A methionine on a helix, with glutamates close by, was the most distinctive residue at this site, offering a greasy side chain amid negative charge. It belonged to a MerR family transcriptional regulator from Gammaproteobacteria, and the binder was a nanobody (VHH).

Target sequence: MLSRLISRAIIVASLFLSCSSFAAEYDENTVWIDVRPARDFRKGHIEGAINIFHGDIGHKIFQSITDVFKEVHIYDGNNGTFAGLSLEMLMEMGFQEVINEGGYESLLIKLGLSDN

Starting nanobody: QVQLVESGGGLVQAGGSLRLSCAVSGRTSSIEYAGWFRQAPGKEREFVATIRWRKGSPLYADSVKGRFTISRDTAKNMVFLQMNSLKIEDTALYYCAVALLRYDDGNPYPTAKWYWGQGTQVTVSS

Predicted complex (target, then binder):
């Protein structure tokens, strides 16, 4: 069975026209962060994930996310080592729930996304 | 487990200063971080500043660097936020918080349990 990101049309009636109902692919309380280099992100990533290289997480995270109550899922290109370092920085910055999802390829297998 | 009570909020003109205080009581020996967060009407609660409890090393949101200073007194279990050069966009409910770290068996990464106060209102007028 396809487990896809849930699309919800929402909005934001406040939007302009053409606004999109684009918002619907995620649980609005959940964010995915890919801490791999941008070149690896461009080759494939969890749909909707934000790319912030792990060395930049403390400098750039609040350009992307200001709400420390969002549930953050973070993964790297290896076995979760750099995701873990990024998690420690995010916890120090007040993020309430950060989940180290490990490496990208293992994550795809775990989520059943590699078969689609 | 821990209780936090903020004080020092109020109404101030843009360009003015306020100092927020937070008294922490209860199980305080395990505090690893303390911090201030804020929530403006219709917005999400956001990071303002945190400080490592023992070392005193602070982190600040970009929007407040150079204007706000976080500090703490570990002997009195107090957390402070000195807010200078206040702007209208600093208007918010300000929450004090502390974090205790836990290391679970089999998990090399700690988890944080944050405890929150009820907040103190800061309103900046033009």
């Amino acid at each position: 069975m396809l487990s896809r990101l849930i699309s919800r049309a929402i909005i934001v009636a406040s939007l302009f026209l053409s606004c999109s109902s684009f918002a619907a692919e995620y649980d609005e309380n959940t964010v995915w962060i890919d801490v791999r280099p941008a070149r690896d992100f461009r080759k494939g990533h969890i749909e909707g994930a934000i790319n912030i290289f792990h060395g930049d997480i403390g400098h750039k995270i609040f350009q992307s996310i200001t709400d420390v109550f969002k549930e953050v899922h973070i993964y790297d290109g290896n076995n979760g080592t750099f995701a873990g370092l990024s998690l420690e920085m995010l916890m120090e910055m007040g993020f309430q729930e950060v989940i180290n999802e490990g490496g990208y390829e293992s994550l795809l297998i775990k989520l059943g996304l590699s078969d689609n | 487990q821990v209780q936090l009570v903020e004080s020092g909020g109020g109404l101030v003109q843009a360009g003015g200063s306020l100092r927020l205080s937070c008294a922490v009581s209860g199980r305080t020996s395990s505090i690893e971080y303390a911090g201030w967060f804020r929530q403006a009407p219709g917005k999400e609660r956001e990071f303002v500043a945190t400080i490592r409890w023992r070392k005193g090393s602070p982190l600040y949101a970009d929007s407040v660097k150079g204007r706000f200073t976080i500090s703490r007194d570990t002997a009195k279990n107090m957390v402070f936020l000195q807010m200078n050069s206040l702007k209208i966009e600093d208007t918010a409910l300000y929450y004090c918080a502390v974090a205790l770290l836990r290391y679970d068996d089999g998990n090399p990464y700690p988890t944080a349990k944050w405890y929150w106060g009820q907040g103190t209102q800061v309103t900046v007028s033009s």

All structures and binding effects here were model predictions, so experiments might disagree. Numbering ran sequentially along each chain, not by an antibody scheme.

At the start, binder Tyr33 in CDR1 and Thr50, Arg52 and Leu59 in CDR2 gathered around target Glu92. Binder Ala112 in CDR3 lay against the methionine, target Met91, while framework residues covered target Phe69 and Gly94. Each step made substitutions in the incumbent, the best nanobody so far.

## Step 1: Thr111Ile

Thr111Ile in CDR3 was computed to be about neutral, and the incumbent stayed. Threonine only grazed target Met91, as did isoleucine, so the extra hydrophobicity found no new partner.

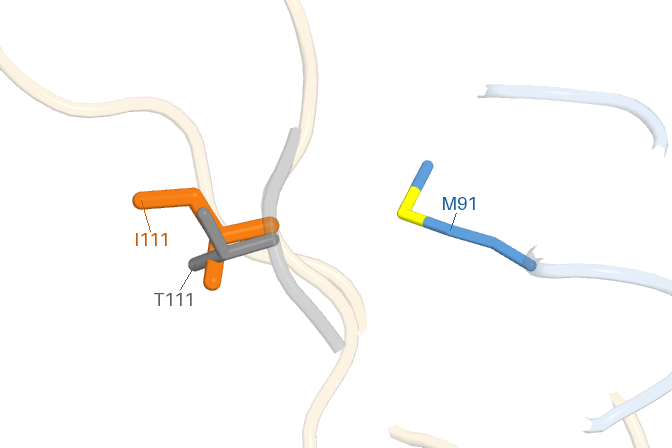
Thr111Ile beside target Met91, with the old side chain gray, the new one orange and the target blue. In every panel, a dashed line is a polar contact in that particular model; the text goes by what most predictions agree on, which may be fewer bonds.

## Step 2: Tyr109Thr

The CDR3 substitution Tyr109Thr was computed to be unfavorable. Tyrosine had rested against target Asn100, whereas the variant could not be placed with confidence. A short, branched side chain probably lacked the ring's reach.

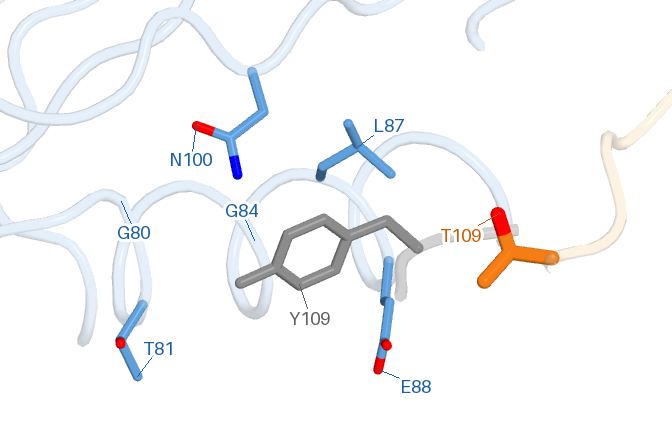
Tyr109Thr laid onto the earlier pose, near target Gly80, Leu87 and Asn100.

## Step 3: Trp114Gln

For Trp114Gln, also in CDR3, the computed effect was unfavorable. The indole had covered target Gly94 and Gln96, and no reliable pose emerged with glutamine. Glycine leaves backbone exposed, a surface that plausibly suited a broad, flat ring.

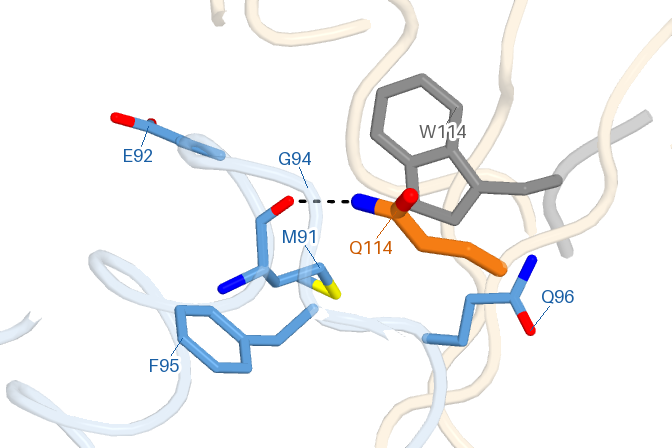
Trp114Gln with target Met91, Gly94, Phe95 and Gln96.

## Step 4: Tyr109Lys

Tyr109Lys was computed to be unfavorable. It removed the ring lying against target Asn100 and left the docking uncertain. Since lysine is long, reach alone seemed insufficient here.

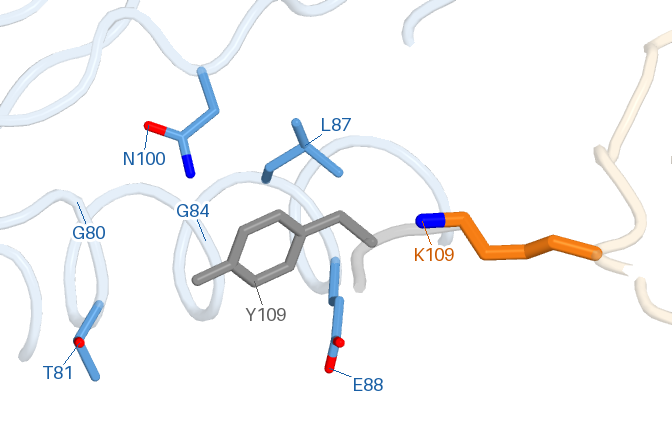
Tyr109Lys overlaid on the earlier pose, with target Leu87, Glu88 and Asn100.

## Step 5: Thr111Trp

Thr111Trp made no appreciable computed difference and was not kept. Where threonine had brushed target Met91, tryptophan lay against target Ile99. Binder Tyr109 also reached target Asn79, and binder Pro110 gained packing and a backbone hydrogen bond with target Asn100. The contacts did not explain why these gains brought no benefit.

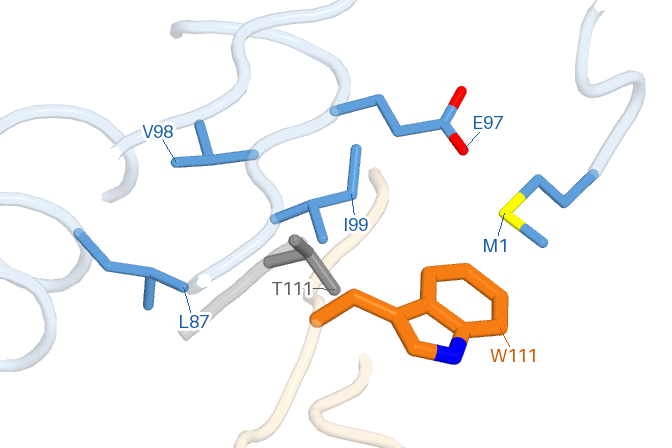
Thr111Trp with the old binder laid onto the new pose, near target Glu97, Val98 and Ile99.

## Step 6: Thr50Ile, Arg52Leu and Leu59Glu

Together, the CDR2 substitutions Thr50Ile, Arg52Leu and Leu59Glu were computed to be unfavorable. The original residues had all engaged target Glu92: threonine by a hydrogen bond to its backbone, arginine by a salt bridge and leucine by packing. The variant had no dependable pose. Removing polar partners while adding an acid near a glutamate may have hurt, but no single substitution could be blamed.

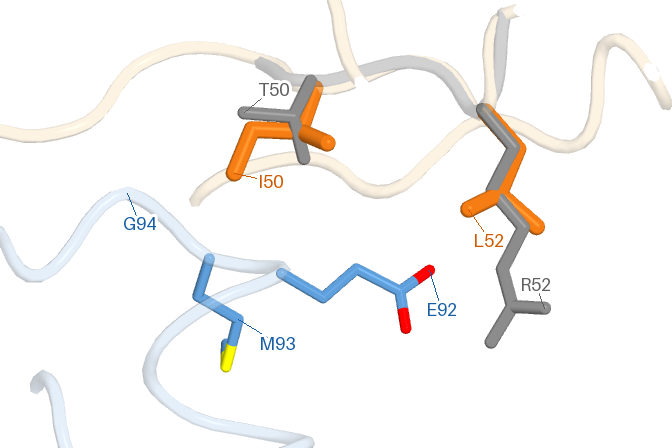
Thr50Ile and Arg52Leu laid onto the earlier pose, beside target Glu92, Met93 and Gly94.

## Step 7: Tyr109Asp

An unfavorable result was computed for Tyr109Asp. Tyrosine's contact with target Asn100 gave way to an unresolved binding mode. With neutral, positive and negative replacements all losing, the missing ring looked a likelier cause than charge.

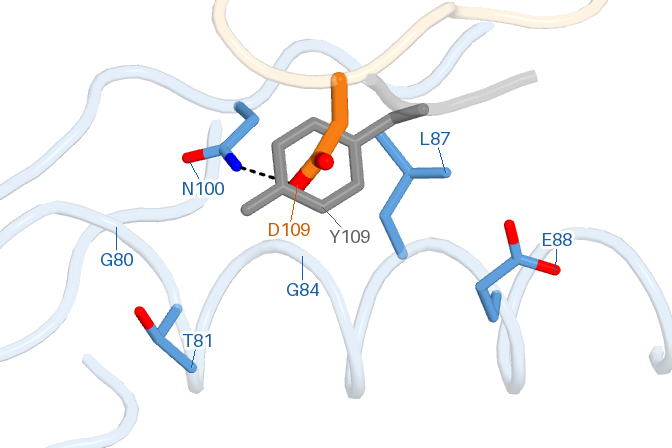
Tyr109Asp near target Gly80, Glu88 and Asn100.

## Step 8: Pro110Ile

Pro110Ile in CDR3 was computed to be unfavorable. Proline had only skimmed target Leu87 and Met91, yet the isoleucine variant could not be docked reliably. Such light contacts explained little, though proline's restricted backbone may have helped shape the loop.

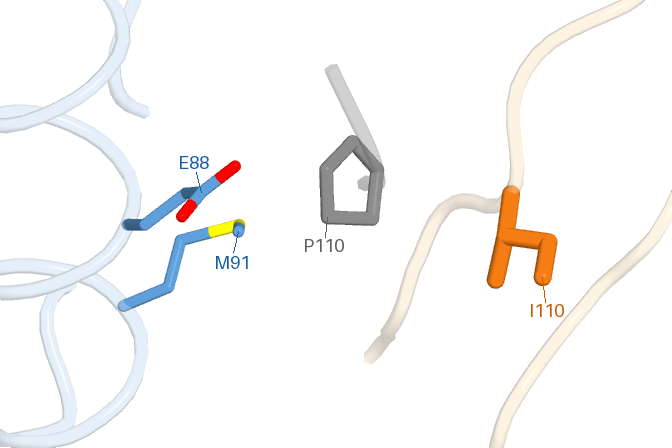
Pro110Ile overlaid on the earlier pose, with target Glu88 and Met91.

## Step 9: Tyr33Ser, Tyr109Leu and Thr111Gly

Combining Tyr33Ser in CDR1 with Tyr109Leu and Thr111Gly in CDR3 was computed to be unfavorable, so the starting design remained the incumbent. The old side chains had met target Glu92, Asn100 and, faintly, Met91, respectively, and the variant's placement was uncertain. Lost aromatic surface or a looser loop could have contributed, but the effects were not separable.

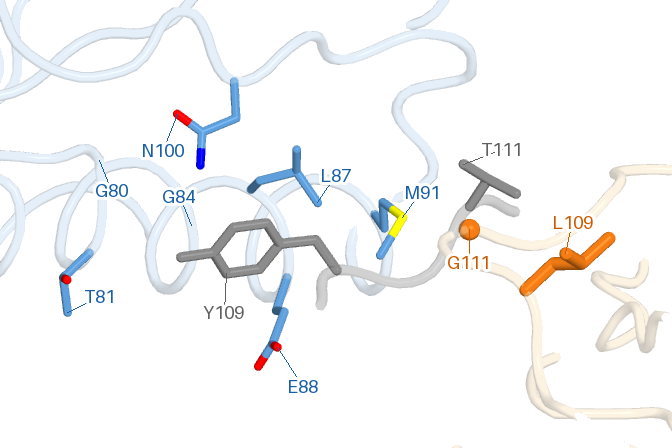
Tyr109Leu and Thr111Gly laid onto the earlier pose, near target Leu87, Met91 and Asn100.

## Step 10: Arg52Phe

Arg52Phe in CDR2 was computed to be strongly favorable, giving a new incumbent. Arginine's packing and salt bridge with target Glu92 disappeared, and phenylalanine made no lasting contact of its own.

The gains lay elsewhere. Binder Glu32 met target Met91, binder Arg102 formed a salt bridge with target Glu97, and binder Asn107 hydrogen-bonded to the backbone of target Asn100. The benefit therefore seemed indirect, perhaps because the nanobody settled differently and engaged more of CDR3.

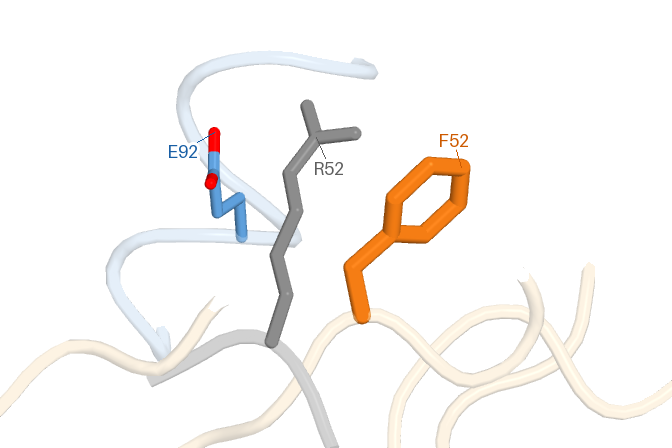
Arg52Phe beside target Glu92.

## Step 11: Glu32Arg

Added on top of Arg52Phe, Glu32Arg in CDR1 was computed to be highly favorable and was carried forward. Arginine preserved the contact with target Met91 and added packing and a salt bridge with target Glu88. Binder Tyr33 also gained packing and a hydrogen bond with that glutamate. The charge reversal likely suited this acidic helix, with arginine's aliphatic stem still able to lie along the methionine.

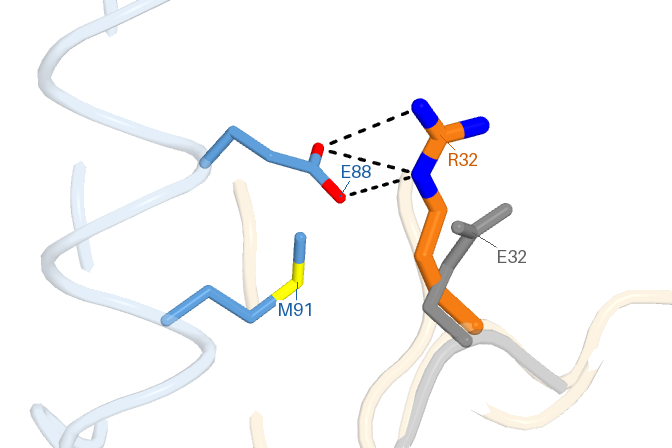
Glu32Arg with target Glu88 and Met91.

## Step 12: Tyr109Ile

Against this incumbent, Tyr109Ile was computed to be strongly unfavorable. By now tyrosine hydrogen-bonded to the backbone of target Asn79 and nestled among target Asn79, Asn100, Glu101 and Gly102. Isoleucine gave no trustworthy pose, presumably because it supplied neither the flat ring nor the hydroxyl.

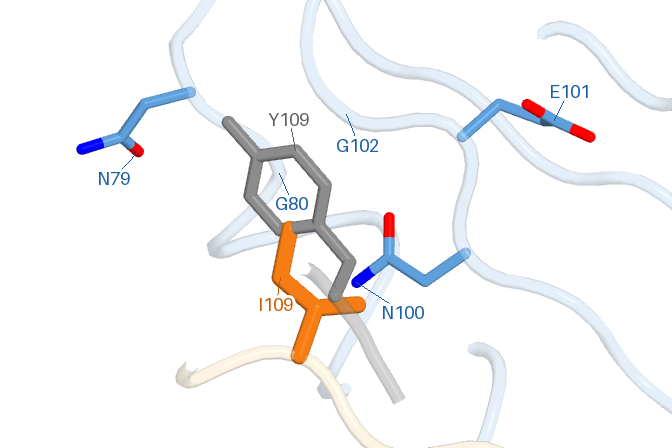
Tyr109Ile among target Asn79, Gly80, Asn100, Glu101 and Gly102.

## Step 13: Ala112Val

The computed effect of Ala112Val in CDR3 was very unfavorable. Alanine had fitted against target Leu87 and Met91 while its backbone hydrogen-bonded to that of target Val98. The valine variant could not be positioned confidently, suggesting that a branched side chain was too bulky where the backbones approached so closely.

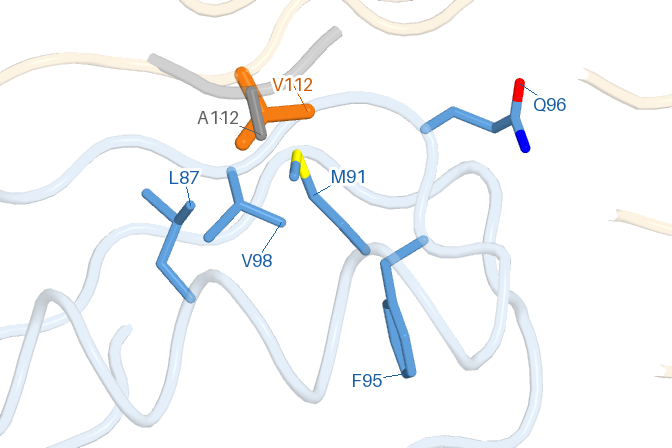
Ala112Val with target Leu87, Met91 and Val98.

## Step 14: Gly106Ala

Gly106Ala in CDR3 was computed to be sharply unfavorable. Glycine had made only glancing contact with target Lys110, and alanine left the pose unresolved. That contact did not account for so large a loss, but the loop may have needed a backbone conformation most accessible to glycine.

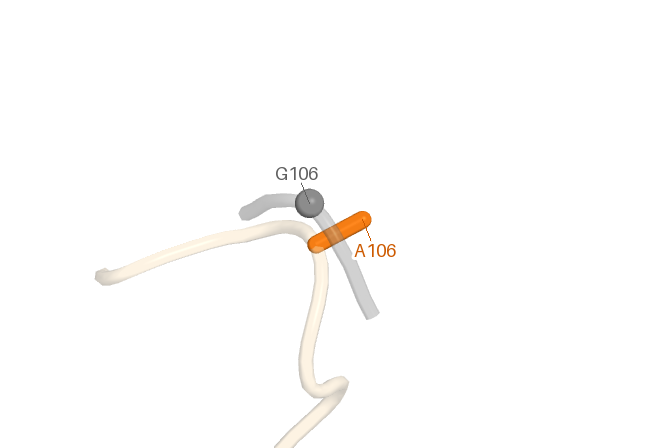
Gly106Ala, with no target residue close enough to be drawn.

## Step 15: Phe52Arg, Lys55Asp and Leu100Gln

Phe52Arg and Lys55Asp in CDR2, with Leu100Gln in CDR3, were computed to be favorable as a set, and all were kept. Phenylalanine had only brushed target Glu88, whereas the restored arginine regained its salt bridge with target Glu92. Binder positions 55 and 100 had no persistent target contact before or after.

Credit could not be assigned to any one substitution. Since removing this arginine had helped greatly in step 10, its value may have depended on the surrounding sequence.

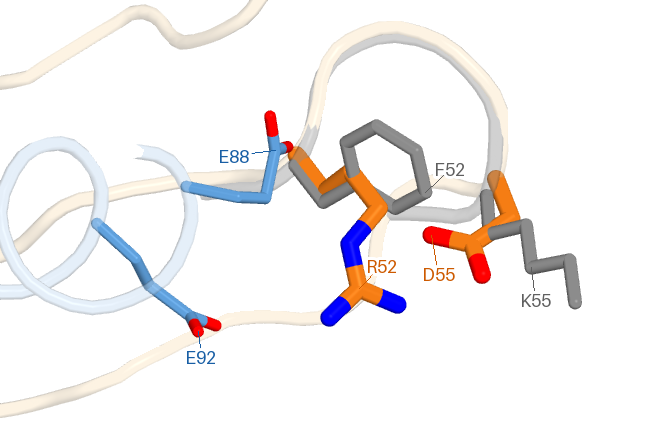
Phe52Arg and Lys55Asp with target Glu88 and Glu92.

## The resulting design

The step 15 nanobody was the best overall, computed to be far more favorable than the start and to have a confident interface. It carried Glu32Arg, Lys55Asp and Leu100Gln, with position 52 back at arginine.

Final nanobody: QVQLVESGGGLVQAGGSLRLSCAVSGRTSSIRYAGWFRQAPGKEREFVATIRWRDGSPLYADSVKGRFTISRDTAKNMVFLQMNSLKIEDTALYYCAVAQLRYDDGNPYPTAKWYWGQGTQVTVSS

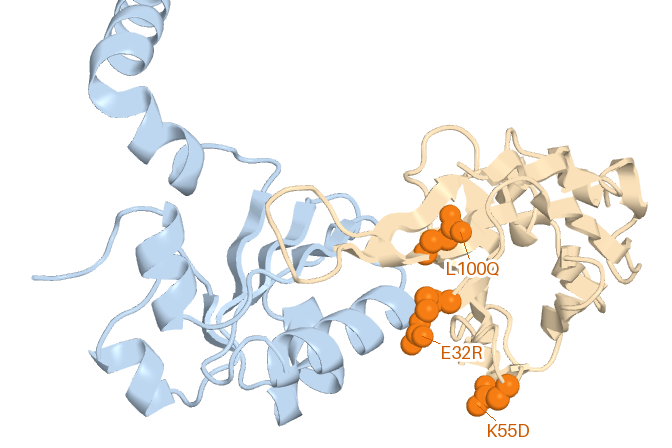
The whole final complex, with the target pale blue, the binder pale orange and side chains that differ from the start as orange spheres.

## What the predictions favored

The predictions favored positive partners for the target's glutamates. The clearest case was binder Arg32, which joined Tyr33 in engaging target Glu88 and Met91. Binder Arg102 and Lys113 paired with target Glu97, though neither was varied. Binder Arg52 paired with target Glu92, but its benefit appeared to depend on context.

In CDR3, they favored aromatic rings and close backbone pairing. Binder Tyr109 fitted the target loops around Asn79 and Asn100, binder Trp114 covered target Gly94 and Gln96, and the small binder Ala112 sat against target Leu87 and Met91. The backbones of binder Pro110, Ala112 and Trp114 bonded to those of target Asn100, Val98 and Gln96, respectively.

Binder position 111 tolerated larger hydrophobic residues without gain. For predicted binding, the changes to avoid in the nanobody were removing the rings at 109 or 114, adding bulk at 112, and replacing Gly106 or Pro110, which probably set the loop's shape.